Side-chain changes in an antibody Fv against SecB

The target is preprotein translocase subunit SecB from Bacteroides: MEISNQPKLSFYGVDIVNVLFEAKAPRGKQIDVEVECEPTILLNKKKKDAFSIVMDIVVSNESYFSLSLRAIGRFKLSEDITEDIKEKFLTANAPAIMFPYIRSFISTFTANLGDVVGVLTIPPQFFNGNIPIITPDD

The starting Fv has a heavy chain (HC) and a light chain (LC), with all chains numbered sequentially as shown: VH: QITLKESGPTLVKPTQTLTLTCTFSGFPYIHASFPRSWIRQPPGKALEWLASIYIFDYKVYNPSLKSRLTVTKDTSKNQVVLTMTNMDPVDTATYYCARLRMATFAYWGQGTLVTVSS VL: DIQMTQSPSSLSTSVGDRVTITCRASQDIHKYVAWYQQKPGKAPKLLIYDASSLQSGVASRFSGSGSGTDFTFTISSLQPEDVATYFCQQYYDQLLTFGQGTKLEIK

Backbone model:
Amino acid sequence: MEISNQPKLSFYGVDIVNVLFEAKAPRGKQIDVEVECEPTILLNKKKKDAFSIVMDIVVSNESYFSLSLRAIGRFKLSEDITEDIKEKFLTANAPAIMFPYIRSFISTFTANLGDVVGVLTIPPQFFNGNIPIITPDD
Amino acid sequence: QITLKESGPTLVKPTQTLTLTCTFSGFPYIHASFPRSWIRQPPGKALEWLASIYIFDYKVYNPSLKSRLTVTKDTSKNQVVLTMTNMDPVDTATYYCARLRMATFAYWGQGTLVTVSS
Amino acid sequence: DIQMTQSPSSLSTSVGDRVTITCRASQDIHKYVAWYQQKPGKAPKLLIYDASSLQSGVASRFSGSGSGTDFTFTISSLQPEDVATYFCQQYYDQLLTFGQGTKLEIK
């Protein structure tokens, strides 16, 4: 299978919303941080070539803090690609394009908290399983 | 510290409607928006997936049971509710609430046994 | 819908033995298989996802392999606490289905 080097997948940015931060206790020196990421692909009934990926992200330590956010990536597919290539773009390429924006936000946000948390750079995330693809009504 | 707890009746008569509630608790708060599923297991038998509810109230049902099932979510109460109509003795099972994580079930409630008999 | 056929239905072996359980999917499901352990009266516990990836906190004696239609779950050295029913689950599509289960016992 060959993937054309034409712009078959267009990226239009990430909106980061619903950011919630809570500190529970003064931070210790050595803490483990848990990261959970739940992606969902939203197809658009009216614009067949457009889709979004919603990622709900939680970064936390149960004793010290939680940071949660929702990230919404906006994309467009060329209509002349095969279903095999479309699946790859939806479930692998598009998530990989948007994830660095989330990482950058988290690092910048936590850097501005001073000594409350310390700078966090979350490691590369591998998504287990097939990302759910839904088509909302409206 | 994430917990899922099923609640509802343990005994239901044939033809009645079953309503089960799954309450999510745990820190942090956004976990209440993660997808949830209902799964049942008749005594000594295989697991059967019933329904899933995703963000934006998107719902998927087991096709063999779709006409009998309704799932709803109340994020303000951290609850997911399953309604199953026209219960029959063959529906006797342990009913589980589970949280989807990338389409697998890493978090399960303890389950509640529902017996359907006269 | 996608059917998952699991074998054997039951298995009795000795502590320290290697245990192998298989699942066959009714169609190509790539790597989208999970394996669960269920002890009597308990909810299932996720062990393996994406055919071969070990869930956090799961002992390294558990492993999985396969892709396409044929999948294998292995316990490298059976321990007494591994007595349980094991089953696979496909998540290639949103219509999730489980294998029938394999009851594992110690002789």

All structures here are computer models, and every effect on binding is predicted from them rather than measured.

HC F56 rests against target L42. What does HC F56Y do to affinity for SecB?

Result: It raises predicted affinity, and this design becomes the parent sequence. The tyrosine keeps the L42 contact, so its hydroxyl may simply suit a partly exposed site. Elsewhere, HC Y58 reaches target T135, HC M102 meets target I131, and LC Q94 hydrogen-bonds to the backbone of target I133, while HC R101 and LC Y32 each lose some packing. The benefit could therefore be partly indirect.

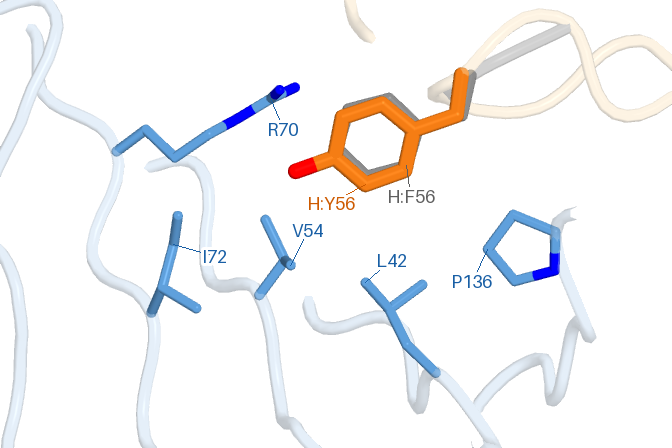
HC F56Y, with the old side chain in gray, the new one in orange, and target residues including L42, V54 and R70 in blue. Dashes in these pictures mark polar contacts in a single prediction; only those that persist from model to model count as bonds in the text.

In the parent sequence, HC F27 only grazes target S66. Is the effect of HC F27Y on affinity enhancing, neutral or detrimental?

Result: Neutral in the prediction, so the change is not kept. The tyrosine finds no lasting contact, which probably leaves its hydroxyl nothing to contribute.

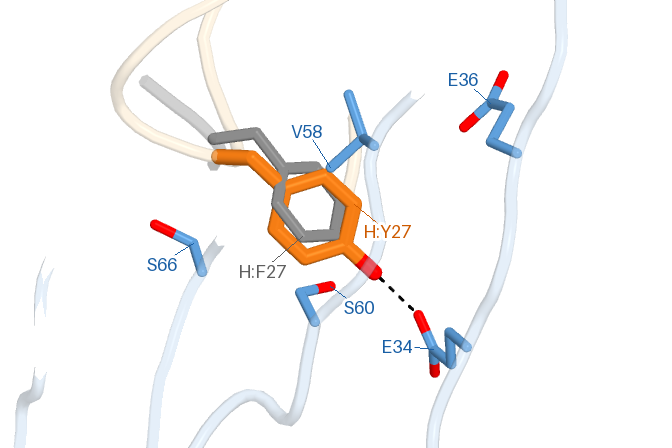
HC F27Y near target V58, S60 and S66.

HC L100 makes only marginal contact with target E38. If HC L100R went into the binder, would the complex be more or less stable?

Result: It is predicted to be less stable, and leucine stays. Arginine remains marginal to E38 and forms no salt bridge. Although HC R101 and LC Y32 regain packing, contacts from HC Y54, Y58 and M102 are lost. A long, unpaired charge may unsettle this part of CDR-H3.

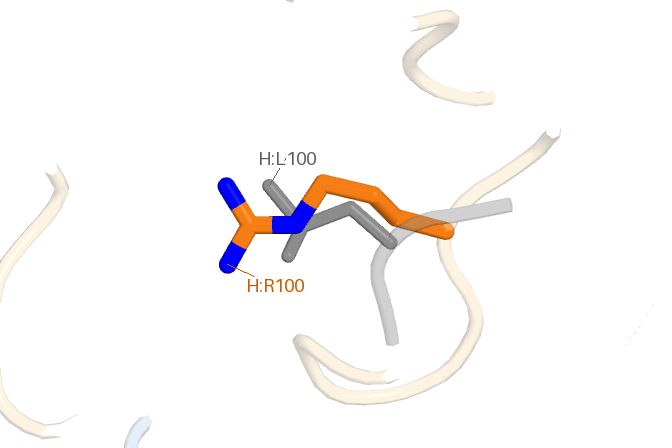
HC L100R, with no target residue close enough to draw.

LC Q94 hydrogen-bonds to the backbone of target I133. Is the LC Q94L design a better binder than the parent sequence?

Result: Yes, it is predicted to be better, and it becomes the new parent. Leucine gives up the hydrogen bond and lies against target P132, whose nonpolar ring plausibly suits a hydrophobic neighbor. Among other shifts, HC S33 gains a hydrogen bond to target D56, while HC P28 and I30 lose some packing.

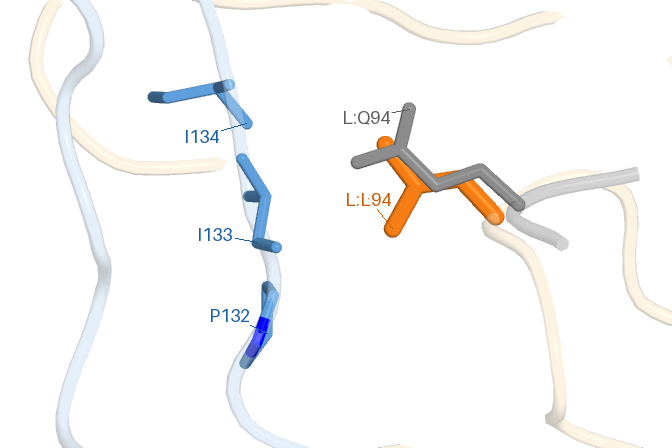
LC Q94L beside target P132, I133 and I134.

In this new parent, HC F27 touches target K24, E62, F65 and S66. Is HC F27Y tolerated here without loss of affinity?

Result: Yes, with predicted affinity about unchanged, and the parent stands. Tyrosine again has no stable partner. Losing the phenylalanine's contacts at so little cost suggests that they contribute little.

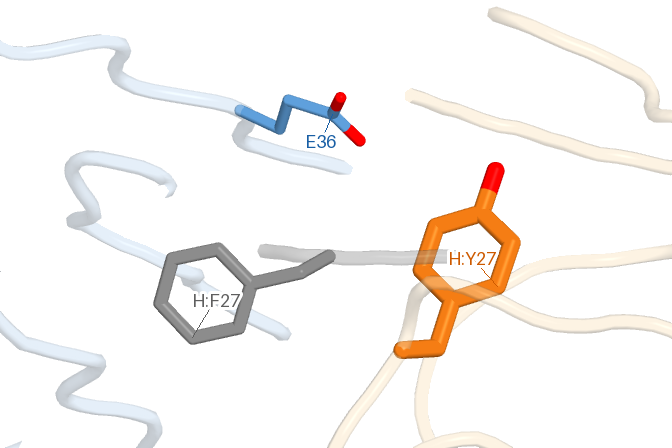
HC F27Y near target E36, with the old binder laid onto the new pose.

HC Y56 sits against target L42. Is the HC Y56K design expected to keep, gain or lose binding?

Result: It is expected to keep it, and tyrosine is retained. Lysine touches target L42 and also P136. Both lysine and tyrosine offer a nonpolar stretch ending in a polar tip, which may be why they perform alike where phenylalanine does less well.

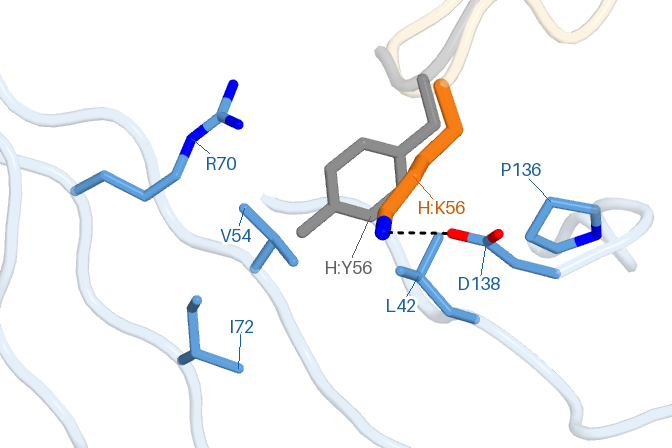
HC Y56K with target L42, R70, P136 and D138.

LC H30 just brushes E87, on a target helix. What does LC H30K do to affinity?

Result: It leaves predicted affinity about where it is, and the change is set aside. Lysine does form a salt bridge with E87, but an exposed ion pair often gains little over the same charges in water, which may be the case here.

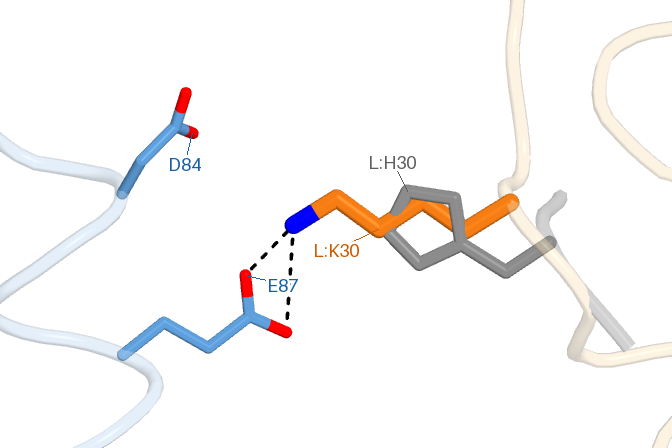
LC H30K near target D84 and E87.

HC H31 lightly touches target N18, V58 and L69. Should HC H31Q be classed as enhancing, neutral or detrimental?

Result: Neutral by the computation, so histidine stays. Glutamine only skims target E36 and V58, apparently replacing one loosely engaged polar residue with another.

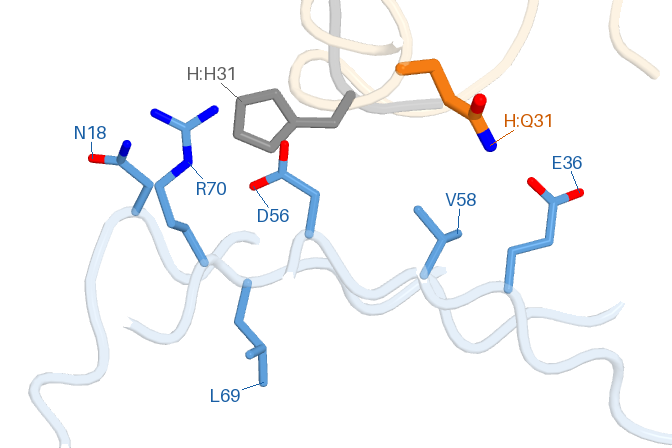
HC H31Q among target N18, E36, V58 and L69.

HC M102 lies against target P39 and F127, and its backbone hydrogen-bonds to target E38. Would HC M102G make the complex more or less stable?

Result: About equally stable in the model, and methionine is kept. Glycine loses those contacts but makes a backbone-to-backbone hydrogen bond with target N130. That bond may compensate, or the methionine side chain may matter less than its contacts suggest.

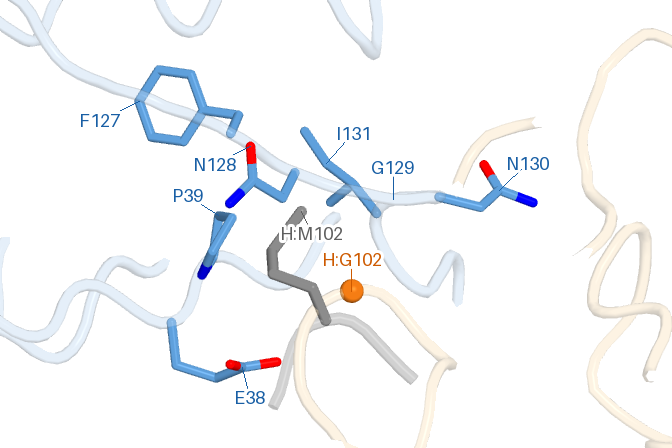
HC M102G with target E38, P39, F127 and N130.

HC Y58 lies along target I134, T135 and P136. Does the HC Y58N design bind better than the parent sequence?

Result: No, they are predicted to be on par, and the parent is unchanged. Asparagine still reaches I134 and P136, so an aromatic ring seems unnecessary against this strand.

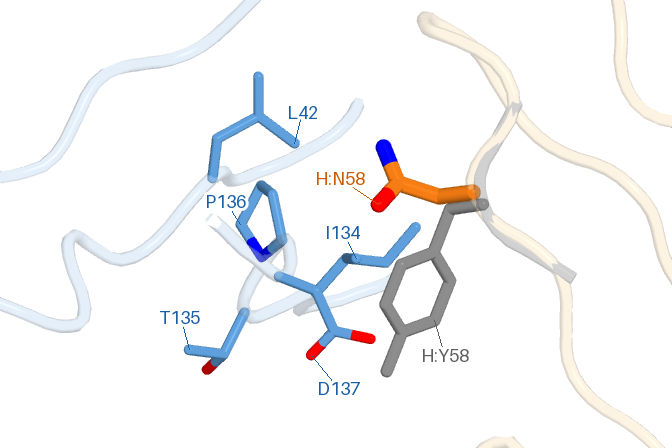
HC Y58N alongside target I134, T135 and P136.

HC R101 sits at the fringe of target V35, E36 and E38. Can the binder take HC R101K without losing affinity?

Result: Yes, computed affinity holds level, and the change is not carried forward. Lysine forms a salt bridge with target E36. HC R99 already pairs with that glutamate in the starting design, so another positive charge may add little.

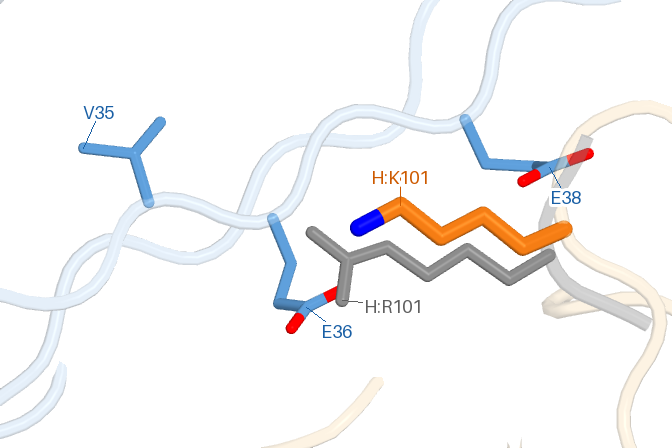
HC R101K near target V35, E36 and E38.

LC L94 rests on target P132. Should we expect LC L94P to keep, gain or lose binding?

Result: It is predicted to lose binding by a large margin, so leucine stays. Proline leaves P132 and only grazes target N130. HC Y58 also loses target T135 and P136, and HC I55 loses target L42. Proline's short reach and constrained backbone probably remove useful packing and distort CDR-L3.

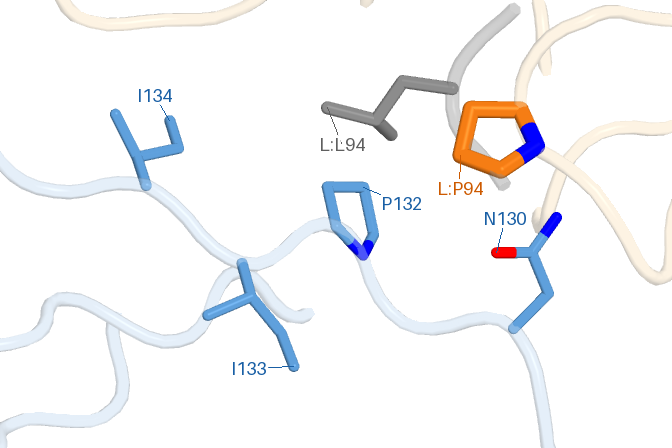
LC L94P with target N130, P132, I133 and I134.

HC A103 scarcely reaches target N130. How does HC A103M affect affinity?

Result: It raises predicted affinity, and this design becomes the parent sequence. Methionine packs against target N130 and P132, and its neighbor HC M102 now lies against N130 too. The long, flexible side chain likely fills space that alanine leaves open, beside the same proline that LC L94 touches.

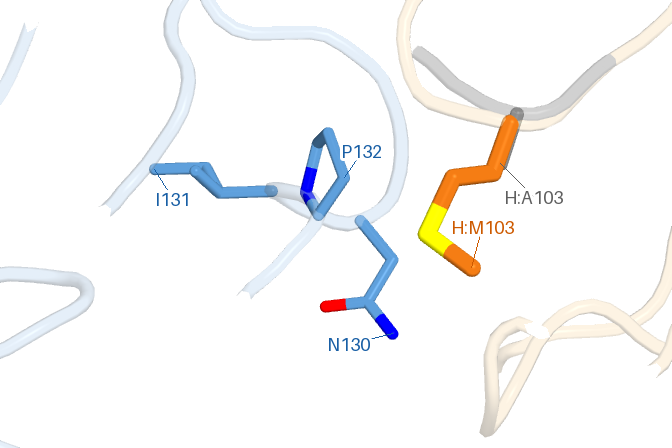
HC A103M beside target N130, I131 and P132.

HC Y107 has only glancing contact with target E34 and E36. Is HC Y107N enhancing, neutral or detrimental?

Result: Predicted to be neutral, and tyrosine remains. Asparagine makes no persistent contact with the target, suggesting that this position carries little of the interface.

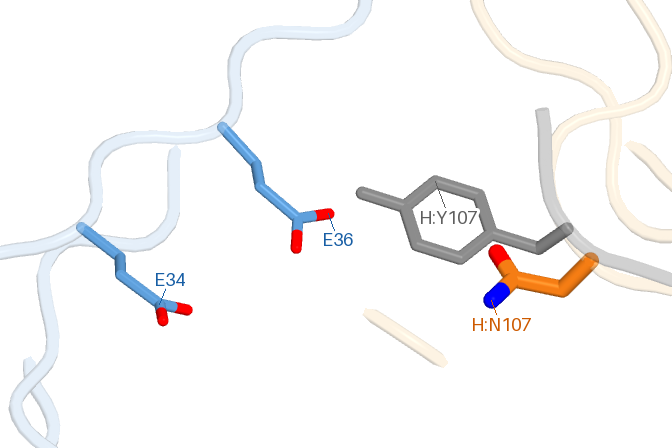
HC Y107N near target E34 and E36.

HC M102 now touches target P39 and the stretch from F127 to N130, and its backbone hydrogen-bonds to target E38 and N130. With HC M102T, would the complex be more or less stable?

Result: The modelled complex is about equally stable, and the parent stands. Threonine keeps the E38 bond, touches target P39 and G129, and hydrogen-bonds to the backbone of target N128. Together with the glycine design, this suggests that the loop's placement matters more here than side-chain size.

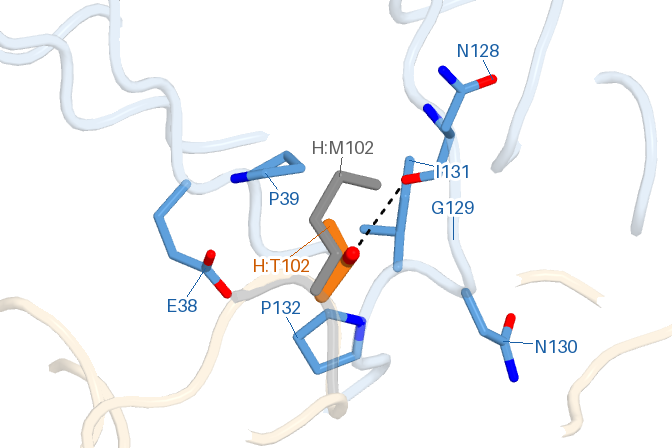
HC M102T with target E38, P39, N128 and G129.

HC Y29 has no consistent contact with SecB. Is the HC Y29P design a better binder than the parent sequence?

Result: No, the prediction puts them level, and the change is not kept. Proline touches target L20, while contacts around CDR-H1 are rearranged. HC F27, P28 and I30 gain some, and HC Q1 and F34 lose some, perhaps balancing out.

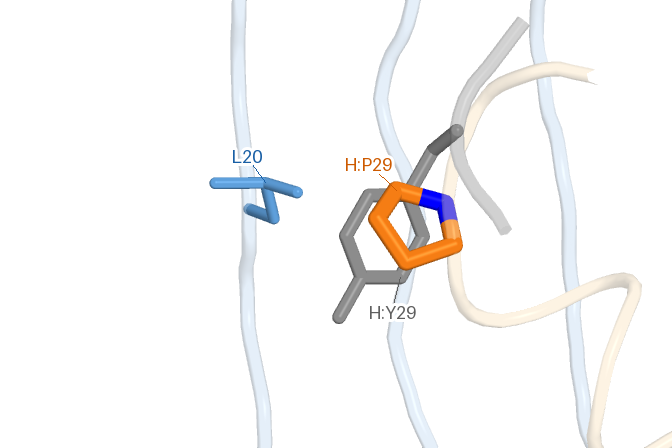
HC Y29P near target L20, with the old binder laid onto the new pose.

HC Y29F removes the hydroxyl from that same unengaged tyrosine. Is it tolerated without loss of affinity?

Result: Yes, predicted affinity is about the same, and tyrosine stays. Phenylalanine also reaches target L20, so this contact appears to be worth little whichever residue makes it.

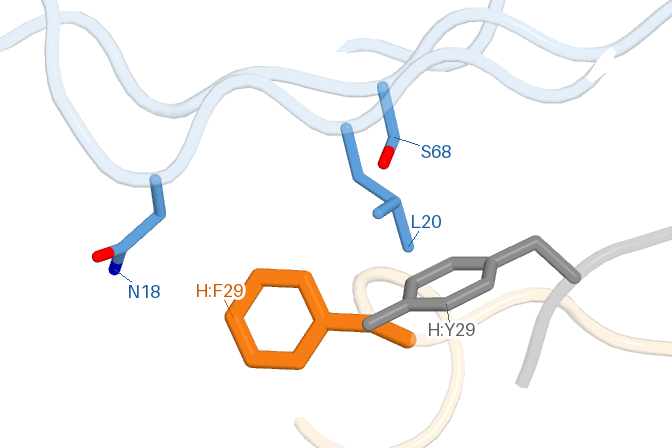
HC Y29F near target N18, L20 and S68, with the old binder laid onto the new pose.

The best design in the series is HC F56Y + HC A103M + LC Q94L, which is predicted to bind far better than the starting Fv.

Its sequence is: VH: QITLKESGPTLVKPTQTLTLTCTFSGFPYIHASFPRSWIRQPPGKALEWLASIYIYDYKVYNPSLKSRLTVTKDTSKNQVVLTMTNMDPVDTATYYCARLRMMTFAYWGQGTLVTVSS VL: DIQMTQSPSSLSTSVGDRVTITCRASQDIHKYVAWYQQKPGKAPKLLIYDASSLQSGVASRFSGSGSGTDFTFTISSLQPEDVATYFCQQYYDLLLTFGQGTKLEIK

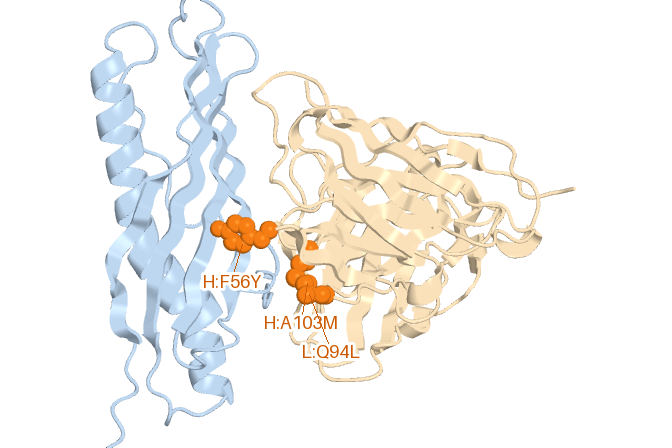
The whole final complex, with SecB in pale blue, the binder in pale orange, and the side chains that differ from the start as orange spheres.

The predictions favor a binder that covers the SecB loop around N130 and P132 with nonpolar side chains of sufficient reach: leucine at LC 94 and methionine at HC 103. At HC 56, they favor a residue that can lie against target L42 while presenting a polar tip, with tyrosine and lysine serving about equally.

Around these sites, the modelled interface holds target G129 and N130 through LC Y32, D50, Y91 and Y92. It meets the target's acidic strands through HC R99 paired with E36, HC S33 bonded to D56, and HC F34 lying across them. None of these binder positions is varied here, so their importance is inferred from contacts alone. HC 102 is central but accepts methionine, threonine or glycine, and the changes tried at HC 27, 29, 31, 58 and 107 make little difference.

The predictions disfavor arginine at HC 100 and, most strongly, proline at LC 94. New salt bridges from LC 30 or HC 101 bring no clear predicted gain, whereas both changes that add hydrophobic packing against target P132 do.